Mutating a nanobody against a carboxymuconolactone decarboxylase-like protein

The starting design was a 121-residue nanobody that sat against a largely helical patch of its target, a bacterial carboxymuconolactone decarboxylase-like domain-containing protein. No experiments stand behind the structures or binding outcomes here; all are predictions.

Target sequence: MKSAPKPPKAYEEFIKRYPKLGQAWDLIHAAGIDGPLDDKTVRLVKLGIAIGAMREGAIHSSVRKALAQGIAPAEIEQVIGLAAGTLGMPSTVAVFSWIRDEPRRRRRR

Starting nanobody, numbered sequentially rather than by an antibody scheme: QVQLVESGGGLVQAGGSLRLSCAASGFTSGILEMGWYRQAPGKQRELVAAITRLGLEFYADFVKGRFTISRGNAKNTVYLQMNSLSVEDTAVYYCATYSRIPGSRDTITYWGQGTQVTVSS

Here is the predicted structure of the unmutated complex.
């Protein structure tokens, strides 16, 4: 099993000050994975939820976690397309551009 | 007659650069999603970078901005520009594509034979 991506520094600082919130978040995570869906299915569903919620940071985090689990980039791209029927095209294109631009943003530095 | 042909591997000093090429042939029409994977001795094959049909670029965390995947002018040709190479990048690099079997919901990953990249300290 590959190690999970490191959480954001701001998250680590936050739960250091509020350890019970960190514990509660861990329980929320544990409850979500307690069920019959396999790890790949859980990851793809969570990506779809992050896309549907239009939360750019959560989308980037979910893409990194999906890649770390060996989920194919083509499958990640398909999830964006599946969202179009619910999100509409302007929101779907925004999500597409967030995912497209993240690696380019890192290189330009 | 499906083929993926890699080139551009070799020996390079740490801190140096290499550019890998892959040309895909024998597939049906259309733009292929293509990617680079690597396998070091005793390790599992791992994603390095991929480019999707719609042009999204994905990179493994260990790349850390050092590598860039791009499409060439020729149909279904991709490059991997590898900069700031270190000894940990030593591996066989494989080109791959993910293709749907015609008339089926199933997909197949096609692999090239690989090209060796060796980074000396």
């Amino acid at each position: 099993m590959k190690s999970a991506p490191k959480p954001p520094k701001a998250y680590e600082e936050f739960i250091k000050r509020y350890p019970k919130l960190g514990q509660a978040w861990d329980l929320i995570h544990a409850a979500g994975i307690d069920g019959p869906l396999d790890d790949k299915t859980v990851r793809l569903v969570k990506l779809g939820i992050a896309i549907g919620a239009m939360r750019e940071g959560a989308i980037h985090s979910s893409v990194r976690k999906a890649l770390a689990q060996g989920i194919a980039p083509a499958e990640i791209e398909q999830v964006i397309g599946l969202a179009a029927g619910t999100l509409g095209m302007p929101s779907t294109v925004a999500v597409f551009s967030w995912i497209r631009d993240e690696p380019r943003r890192r290189r330009r530095r | 007659q499906v083929q993926l042909v890699e080139s551009g591997g070799g020996l390079v000093q740490a801190g140096g650069s290499l550019r890998l090429s892959c040309a895909a042939s024998g597939f049906t029409s259309g733009i292929l999603e293509m990617g680079w994977y690597r396998q070091a001795p005793g390790k599992q094959r791992e994603l390095v970078a991929a480019i999707t049909r719609l042009g999204l670029e994905f990179y493994a965390d260990f790349v850390k901005g050092r590598f860039t995947i791009s499409r060439g002018n020729a149909k279904n040709t991709v490059y991997l520009q590898m900069n700031s190479l270190s000894v940990e990048d030593t591996a066989v690099y494989y080109c791959a594509t993910y293709s749907r079997i015609p008339g089926s919901r199933d997909t197949i990953t096609y692999w090239g034979q690989g090209t060796q990249v060796t980074v000396s300290s």

The binder's CDR2 loop made most of the contacts. Phe58 lay against the target's Val63, Leu67, Pro73, Ile76 and Ile99, and Leu56 against its Glu77, Phe96, Ile99 and Arg100. The binder's Thr52 hydrogen-bonded to target Glu77, while its Glu57 and Tyr59 engaged target Arg107. This design was the first incumbent, the running best from which each candidate was made.

In this binder, isoleucine in place of Leu54 and tyrosine in place of Leu56 were predicted to reduce binding sharply. Both leucines had rested on the target's Glu77 and Phe96, and the candidate had no reliable placement. Branching nearer the backbone at 54, or a broad ring at 56, may have spoiled the fit.

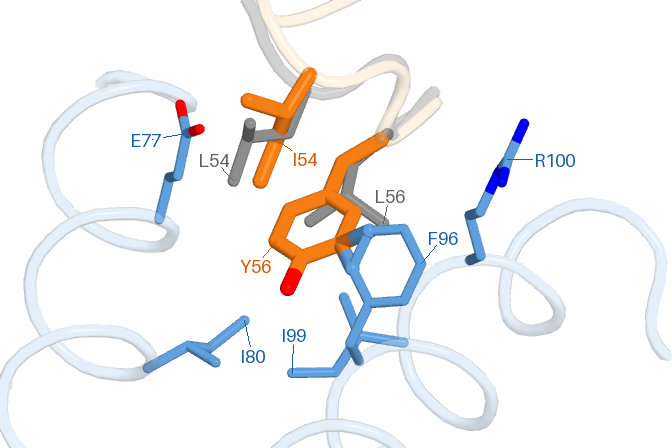
Ile54 and Tyr56 near target Glu77, Phe96 and Arg100, with old side chains gray, new ones orange and target residues blue. Only one of the repeated predictions is pictured each time, with dashes for its possible hydrogen bonds; the discussion ignores those that don't recur across predictions.

Phenylalanine in place of Glu33, with isoleucine in place of Thr52, was evaluated next, and the prediction was strongly unfavorable. Glu33, in CDR1, had touched target Ala74, and Thr52 had met target Pro73 and Glu77. No trustworthy complex emerged, possibly because isoleucine lacks a hydroxyl to offer Glu77.

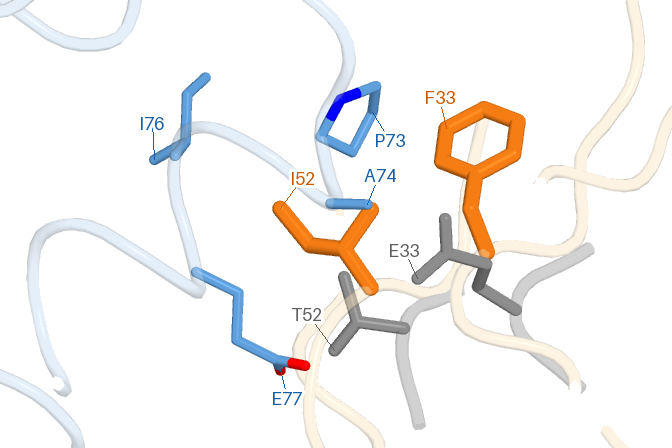
Phe33 and Ile52, overlaid on the incumbent's pose, beside target Pro73, Ala74 and Glu77.

Against the incumbent, lysine in place of Gly55 and isoleucine in place of Phe58 gave far worse predicted binding. Gly55 had only grazed target Glu77, whereas Phe58 covered the hydrophobic patch around target Leu67. The new pose was uncertain, but losing either the ring or glycine's backbone freedom could have been costly.

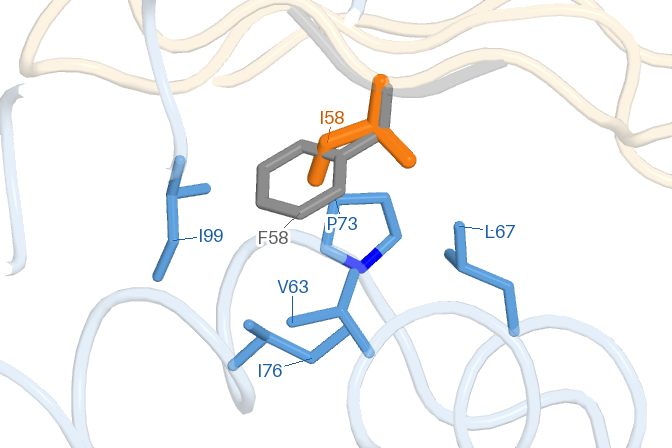
Ile58, overlaid on the incumbent's pose, among target Val63, Leu67, Pro73, Ile76 and Ile99.

Lysine in place of Thr52 and alanine in place of Gly55 were expected to weaken binding greatly. Both positions bordered target Glu77, yet the complementary charge yielded no dependable pose. Lysine may have been too long for the space threonine occupied.

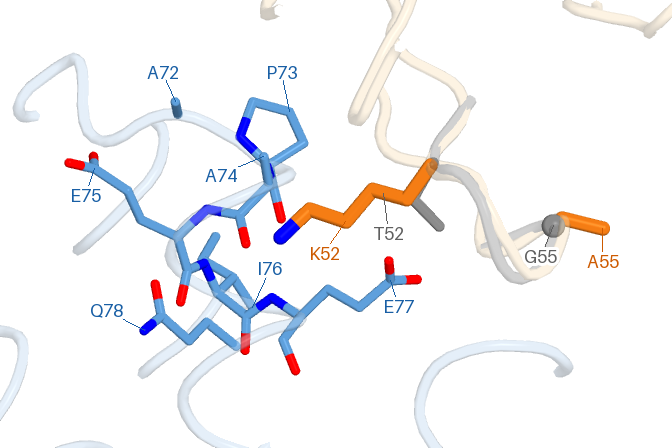
Lys52 and Ala55, superimposed on the earlier pose, near target Pro73 and Glu77.

For lysine in place of Leu56 and tryptophan in place of Tyr59, the computed verdict was heavily unfavorable. Leu56 had nestled against target Phe96 and Ile99, unpromising neighbors for a charge. Tyr59 had leaned on target Pro103 and hydrogen-bonded to Arg107, which tryptophan might not reproduce. The new contacts could not be established.

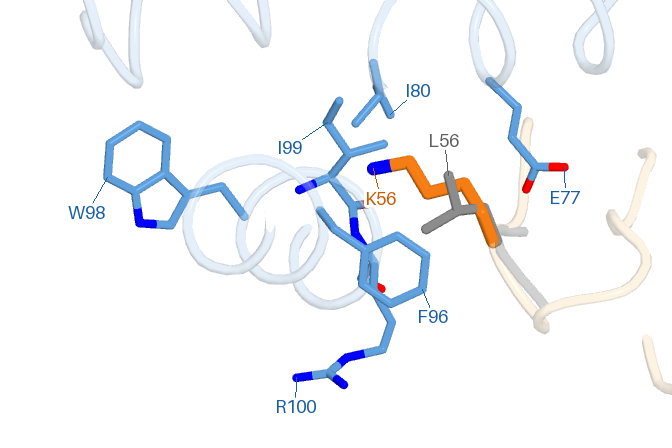
Lys56, superimposed on the earlier pose, near target Glu77, Phe96 and Ile99.

A candidate with isoleucine in place of Phe58 and proline in place of Tyr59 ranked far below the incumbent in predicted binding. It shed neighboring rings that had spanned the target from Leu67 to Pro103, and found no convincing orientation. Proline, lacking a backbone NH, may also have distorted the strand.

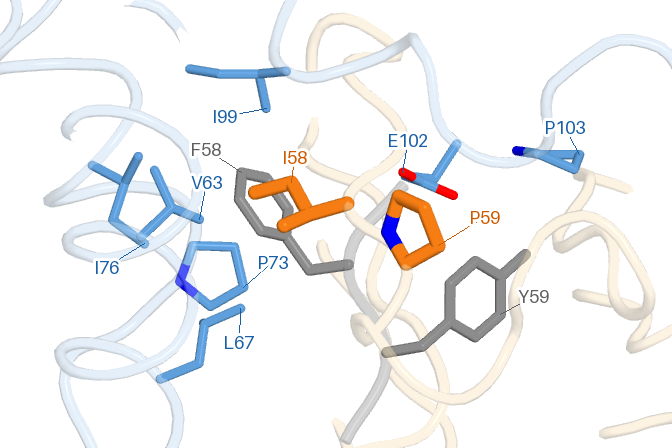
Ile58 and Pro59 with target Leu67, Ile76, Ile99 and Pro103.

Arginine in place of Thr52 and alanine in place of Tyr59 cut modelled binding steeply. The original residues had hydrogen-bonded to target Glu77 and Arg107, respectively. With the new placement unresolved, crowding at 52 and lost contact at 59 were both plausible causes.

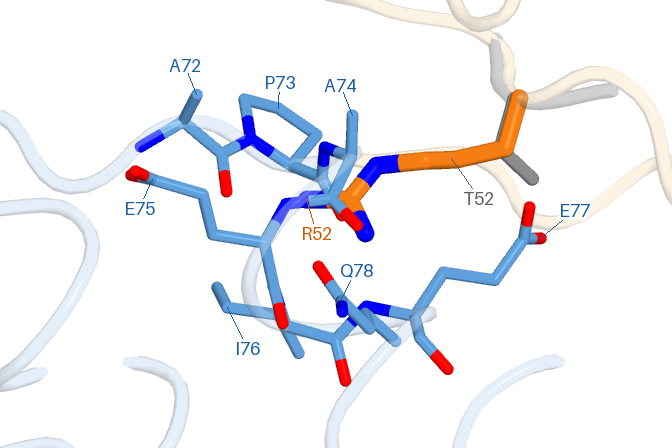
Arg52, laid onto the incumbent's pose, beside target Pro73, Ala74 and Glu77.

Isoleucine in place of Glu33 and arginine in place of CDR3's Tyr98 were assessed together, and the prediction was very unfavorable. Both old side chains had touched target Ala74. The mutations made that edge of the binder more positive, though without a credible pose the contacts offered no explanation.

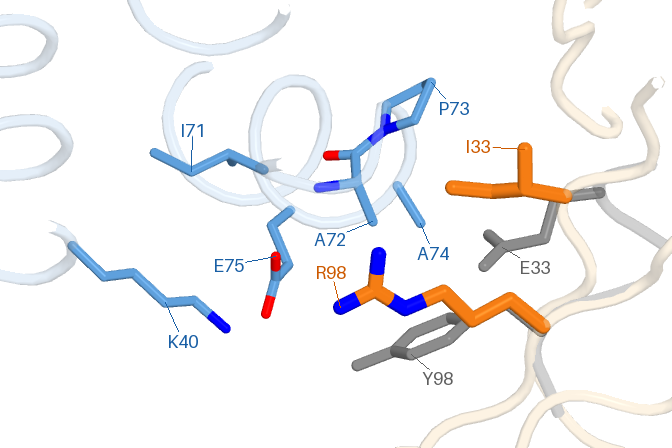
Ile33 and Arg98, laid onto the incumbent's pose, near target Ala72, Ala74 and Glu75.

Compared with the incumbent, arginine in place of Leu56 and tyrosine in place of Glu57 were predicted to bind far worse. The pair put a charge where leucine had met target Phe96 and removed the acid that formed a salt bridge with target Arg107. Either could explain why no clear binding mode appeared.

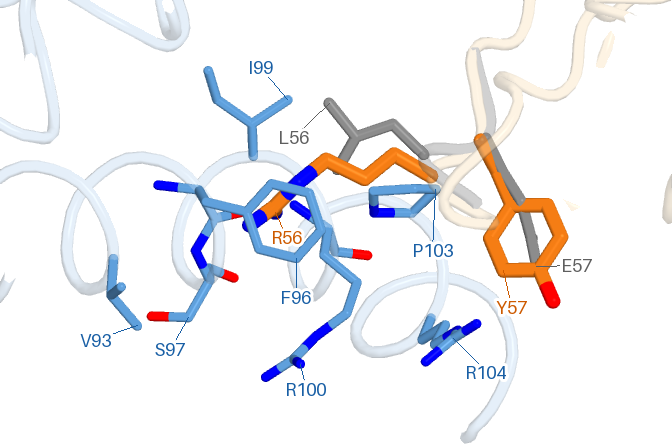
Arg56 and Tyr57, overlaid on the earlier pose, near target Phe96, Arg100 and Pro103.

Arginine in place of Leu56, now with serine in place of Phe58, greatly lowered expected binding. The original side chains had both touched target Ile99, joining adjacent hydrophobic surfaces. Polar replacements probably covered those poorly, and the candidate could not be placed reliably.

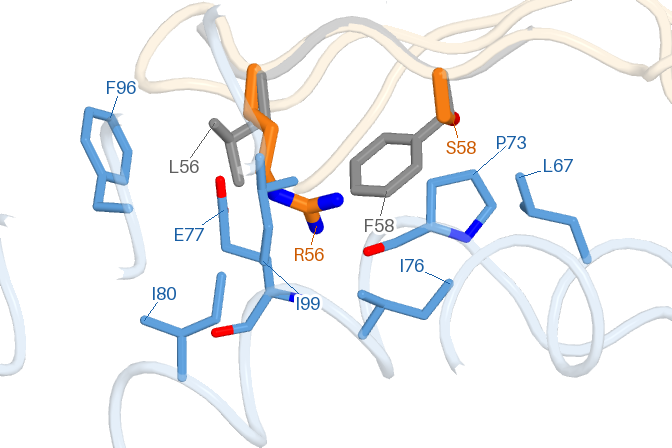
Arg56 and Ser58, overlaid on the earlier pose, among target Leu67, Ile76, Phe96 and Ile99.

When phenylalanine in place of Thr52 and tyrosine in place of Phe58 were evaluated, the computed call was strongly unfavorable. Both original residues had pressed on target Pro73. A bulky ring at 52 or a hydroxyl in the hydrophobic patch might have interfered, but the geometry was too uncertain to tell.

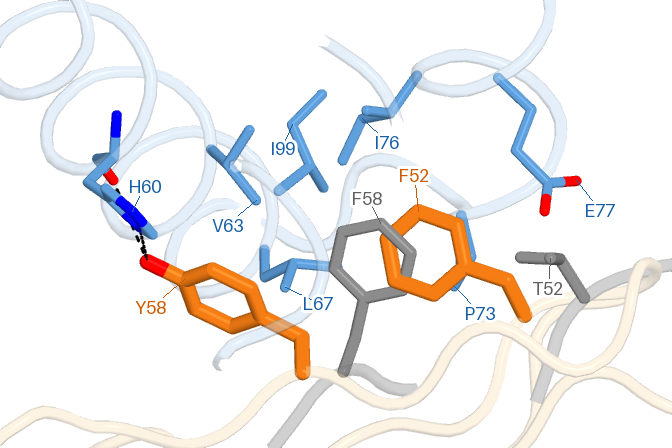
Phe52 and Tyr58 with target Val63, Leu67, Pro73 and Glu77.

Against the incumbent, leucine in place of Tyr98 and glycine in place of Ile101 gave far better predicted binding. Tyr98 had rested on target Ala74, whereas Leu98 merely brushed Ala72 and Ala74. Binder position 101 made no lasting contact before or after, so these contacts did not explain the gain. Perhaps a less bulky CDR3 let the rest of the binder settle more easily. Both mutations were carried forward.

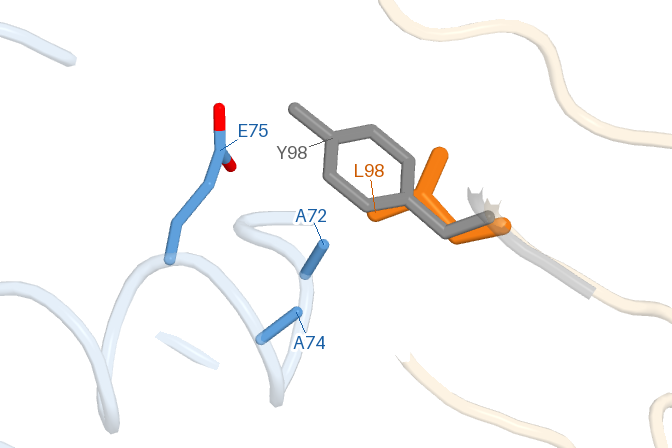
Leucine in place of Tyr98 beside target Ala72, Ala74 and Glu75.

In this updated binder, phenylalanine in place of Leu32 and tyrosine in place of Arg53 were predicted to reduce binding severely. In CDR1, Phe32 kept a glancing contact with target Ala74 and added one with Glu77. In CDR2, Tyr53 skimmed that glutamate just as arginine had. Such small contact changes left the loss unexplained.

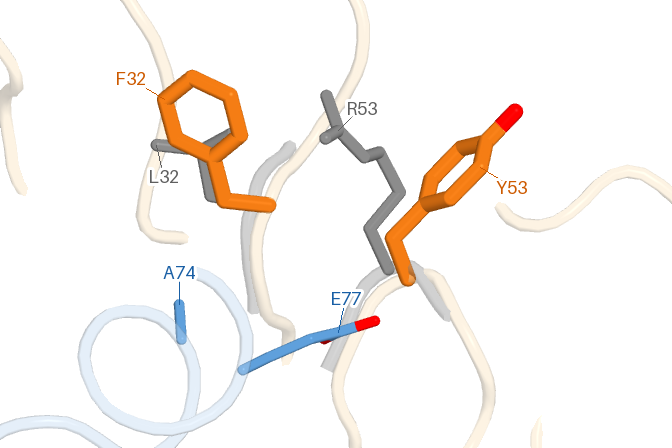
Phe32 and Tyr53 near target Ala74 and Glu77.

Lysine in place of Thr52, paired with methionine in place of Leu56, drew a very unfavorable prediction. Methionine kept a nonpolar side chain at the position facing target Phe96, but no dependable complex resulted. As with earlier mutations at 52, losing threonine's compact hydrogen bond to target Glu77 was a reasonable suspect.

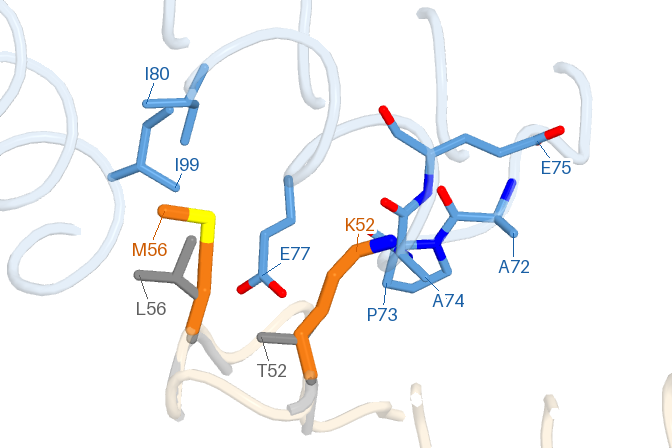
Lys52 and Met56, superimposed on the incumbent's pose, near target Pro73, Glu77 and Ile99.

Relative to the incumbent, phenylalanine in place of Leu54 and methionine in place of Ser99 gave better modelled binding. In that incumbent, Leu54 touched target Glu77 and made a backbone hydrogen bond to it, but no longer lay against Phe96. Phe54 kept both interactions and reached target Phe96, while position 99 in CDR3 had no persistent contact either way. Aromatic packing was a plausible contributor, although neither mutation was tested alone. Both joined the incumbent.

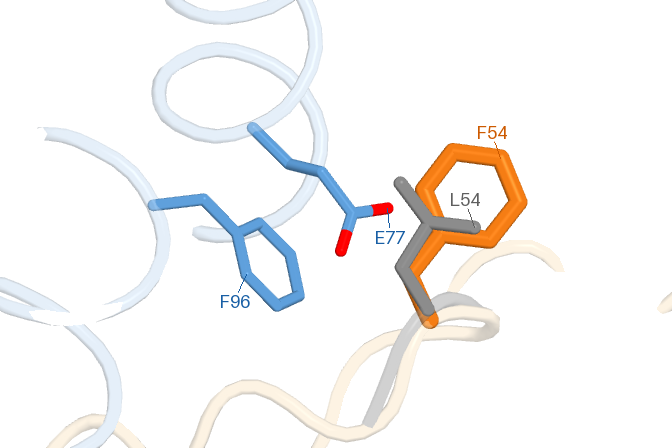
Phenylalanine in place of Leu54 beside target Glu77 and Phe96.

Methionine in place of Thr52 and tryptophan in place of Leu56 were computed to weaken binding drastically. Both enlarged side chains that already sat against the target, at Pro73 and Phe96 respectively. The pose became uncertain, perhaps through crowding or loss of the hydroxyl beside target Glu77.

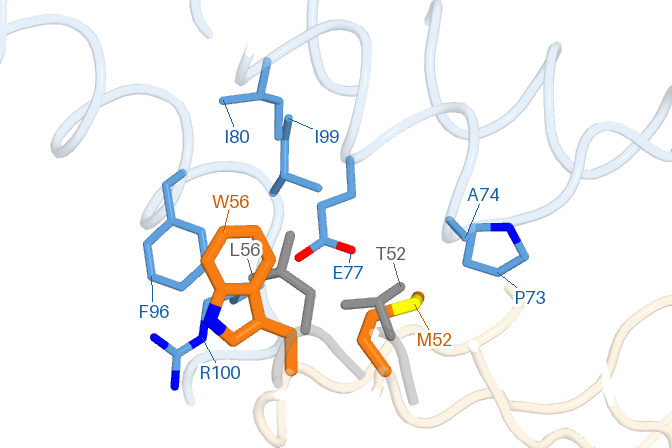
Met52 and Trp56 with target Pro73, Glu77, Phe96 and Ile99.

Alanine in place of Leu56 and arginine in place of Glu57 were assessed, and the prediction was strongly unfavorable. No reliable arrangement emerged. Alanine was probably too short to reach target Phe96 and Ile99, and arginine would have faced a like charge at target Arg107, formerly a salt-bridge partner.

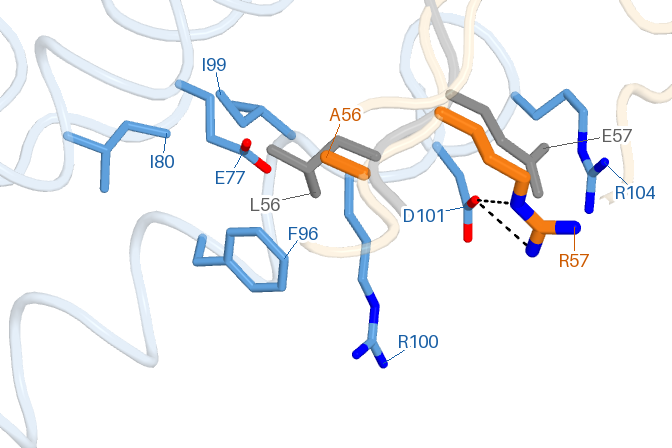
Ala56 and Arg57 near target Phe96, Ile99, Arg100 and Arg104.

Set against the incumbent, methionine in place of Phe54 and proline in place of Leu98 came out far worse in predicted binding. Met54 retained the backbone hydrogen bond and the packing with target Glu77 and Phe96, while Pro98 lost only faint contacts with target Ala72 and Ala74. That hardly explained so large a drop. Proline may have reshaped CDR3, or methionine may have been a poor substitute for a ring.

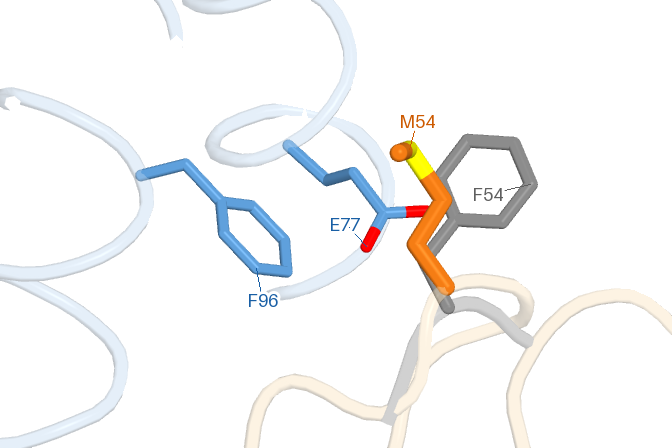
Methionine in place of Phe54 beside target Glu77 and Phe96.

The best design overall carried Phe54, Leu98, Met99 and Gly101. Its interface was modelled with confidence, and its predicted binding was far better than the starting nanobody's.

Final sequence: QVQLVESGGGLVQAGGSLRLSCAASGFTSGILEMGWYRQAPGKQRELVAAITRFGLEFYADFVKGRFTISRGNAKNTVYLQMNSLSVEDTAVYYCATLMRGPGSRDTITYWGQGTQVTVSS

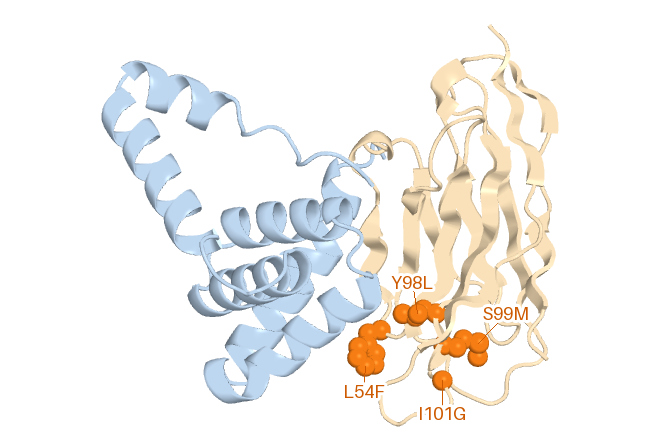
The final complex, with the target pale blue, the binder pale orange and side chains that differ from the start as orange spheres.

The predictions favored a binder that kept CDR2 at the center of the interface. That meant phenylalanine at 58 for the hydrophobic patch around target Leu67, leucine at 56 against target Phe96 and Ile99, and a small hydrogen-bonding threonine at 52 for target Glu77. An acid at 57 and tyrosine at 59 held target Arg107, supported by framework Thr68. The binder's Glu33 and Ala50 covered target Pro73, and Glu33 also hydrogen-bonded to the backbone of target Ala74.

Because every mutation came paired with another, preferences at single positions remained inferences. Within that limit, the predictions favored an aromatic ring at 54 alongside methionine at 99, and smaller CDR3 residues in the form of Leu98 with Gly101. They argued against extra bulk at 52, charge or a large size change at 56, loss of the acid at 57 or the ring at 58, and proline at 59 or 98.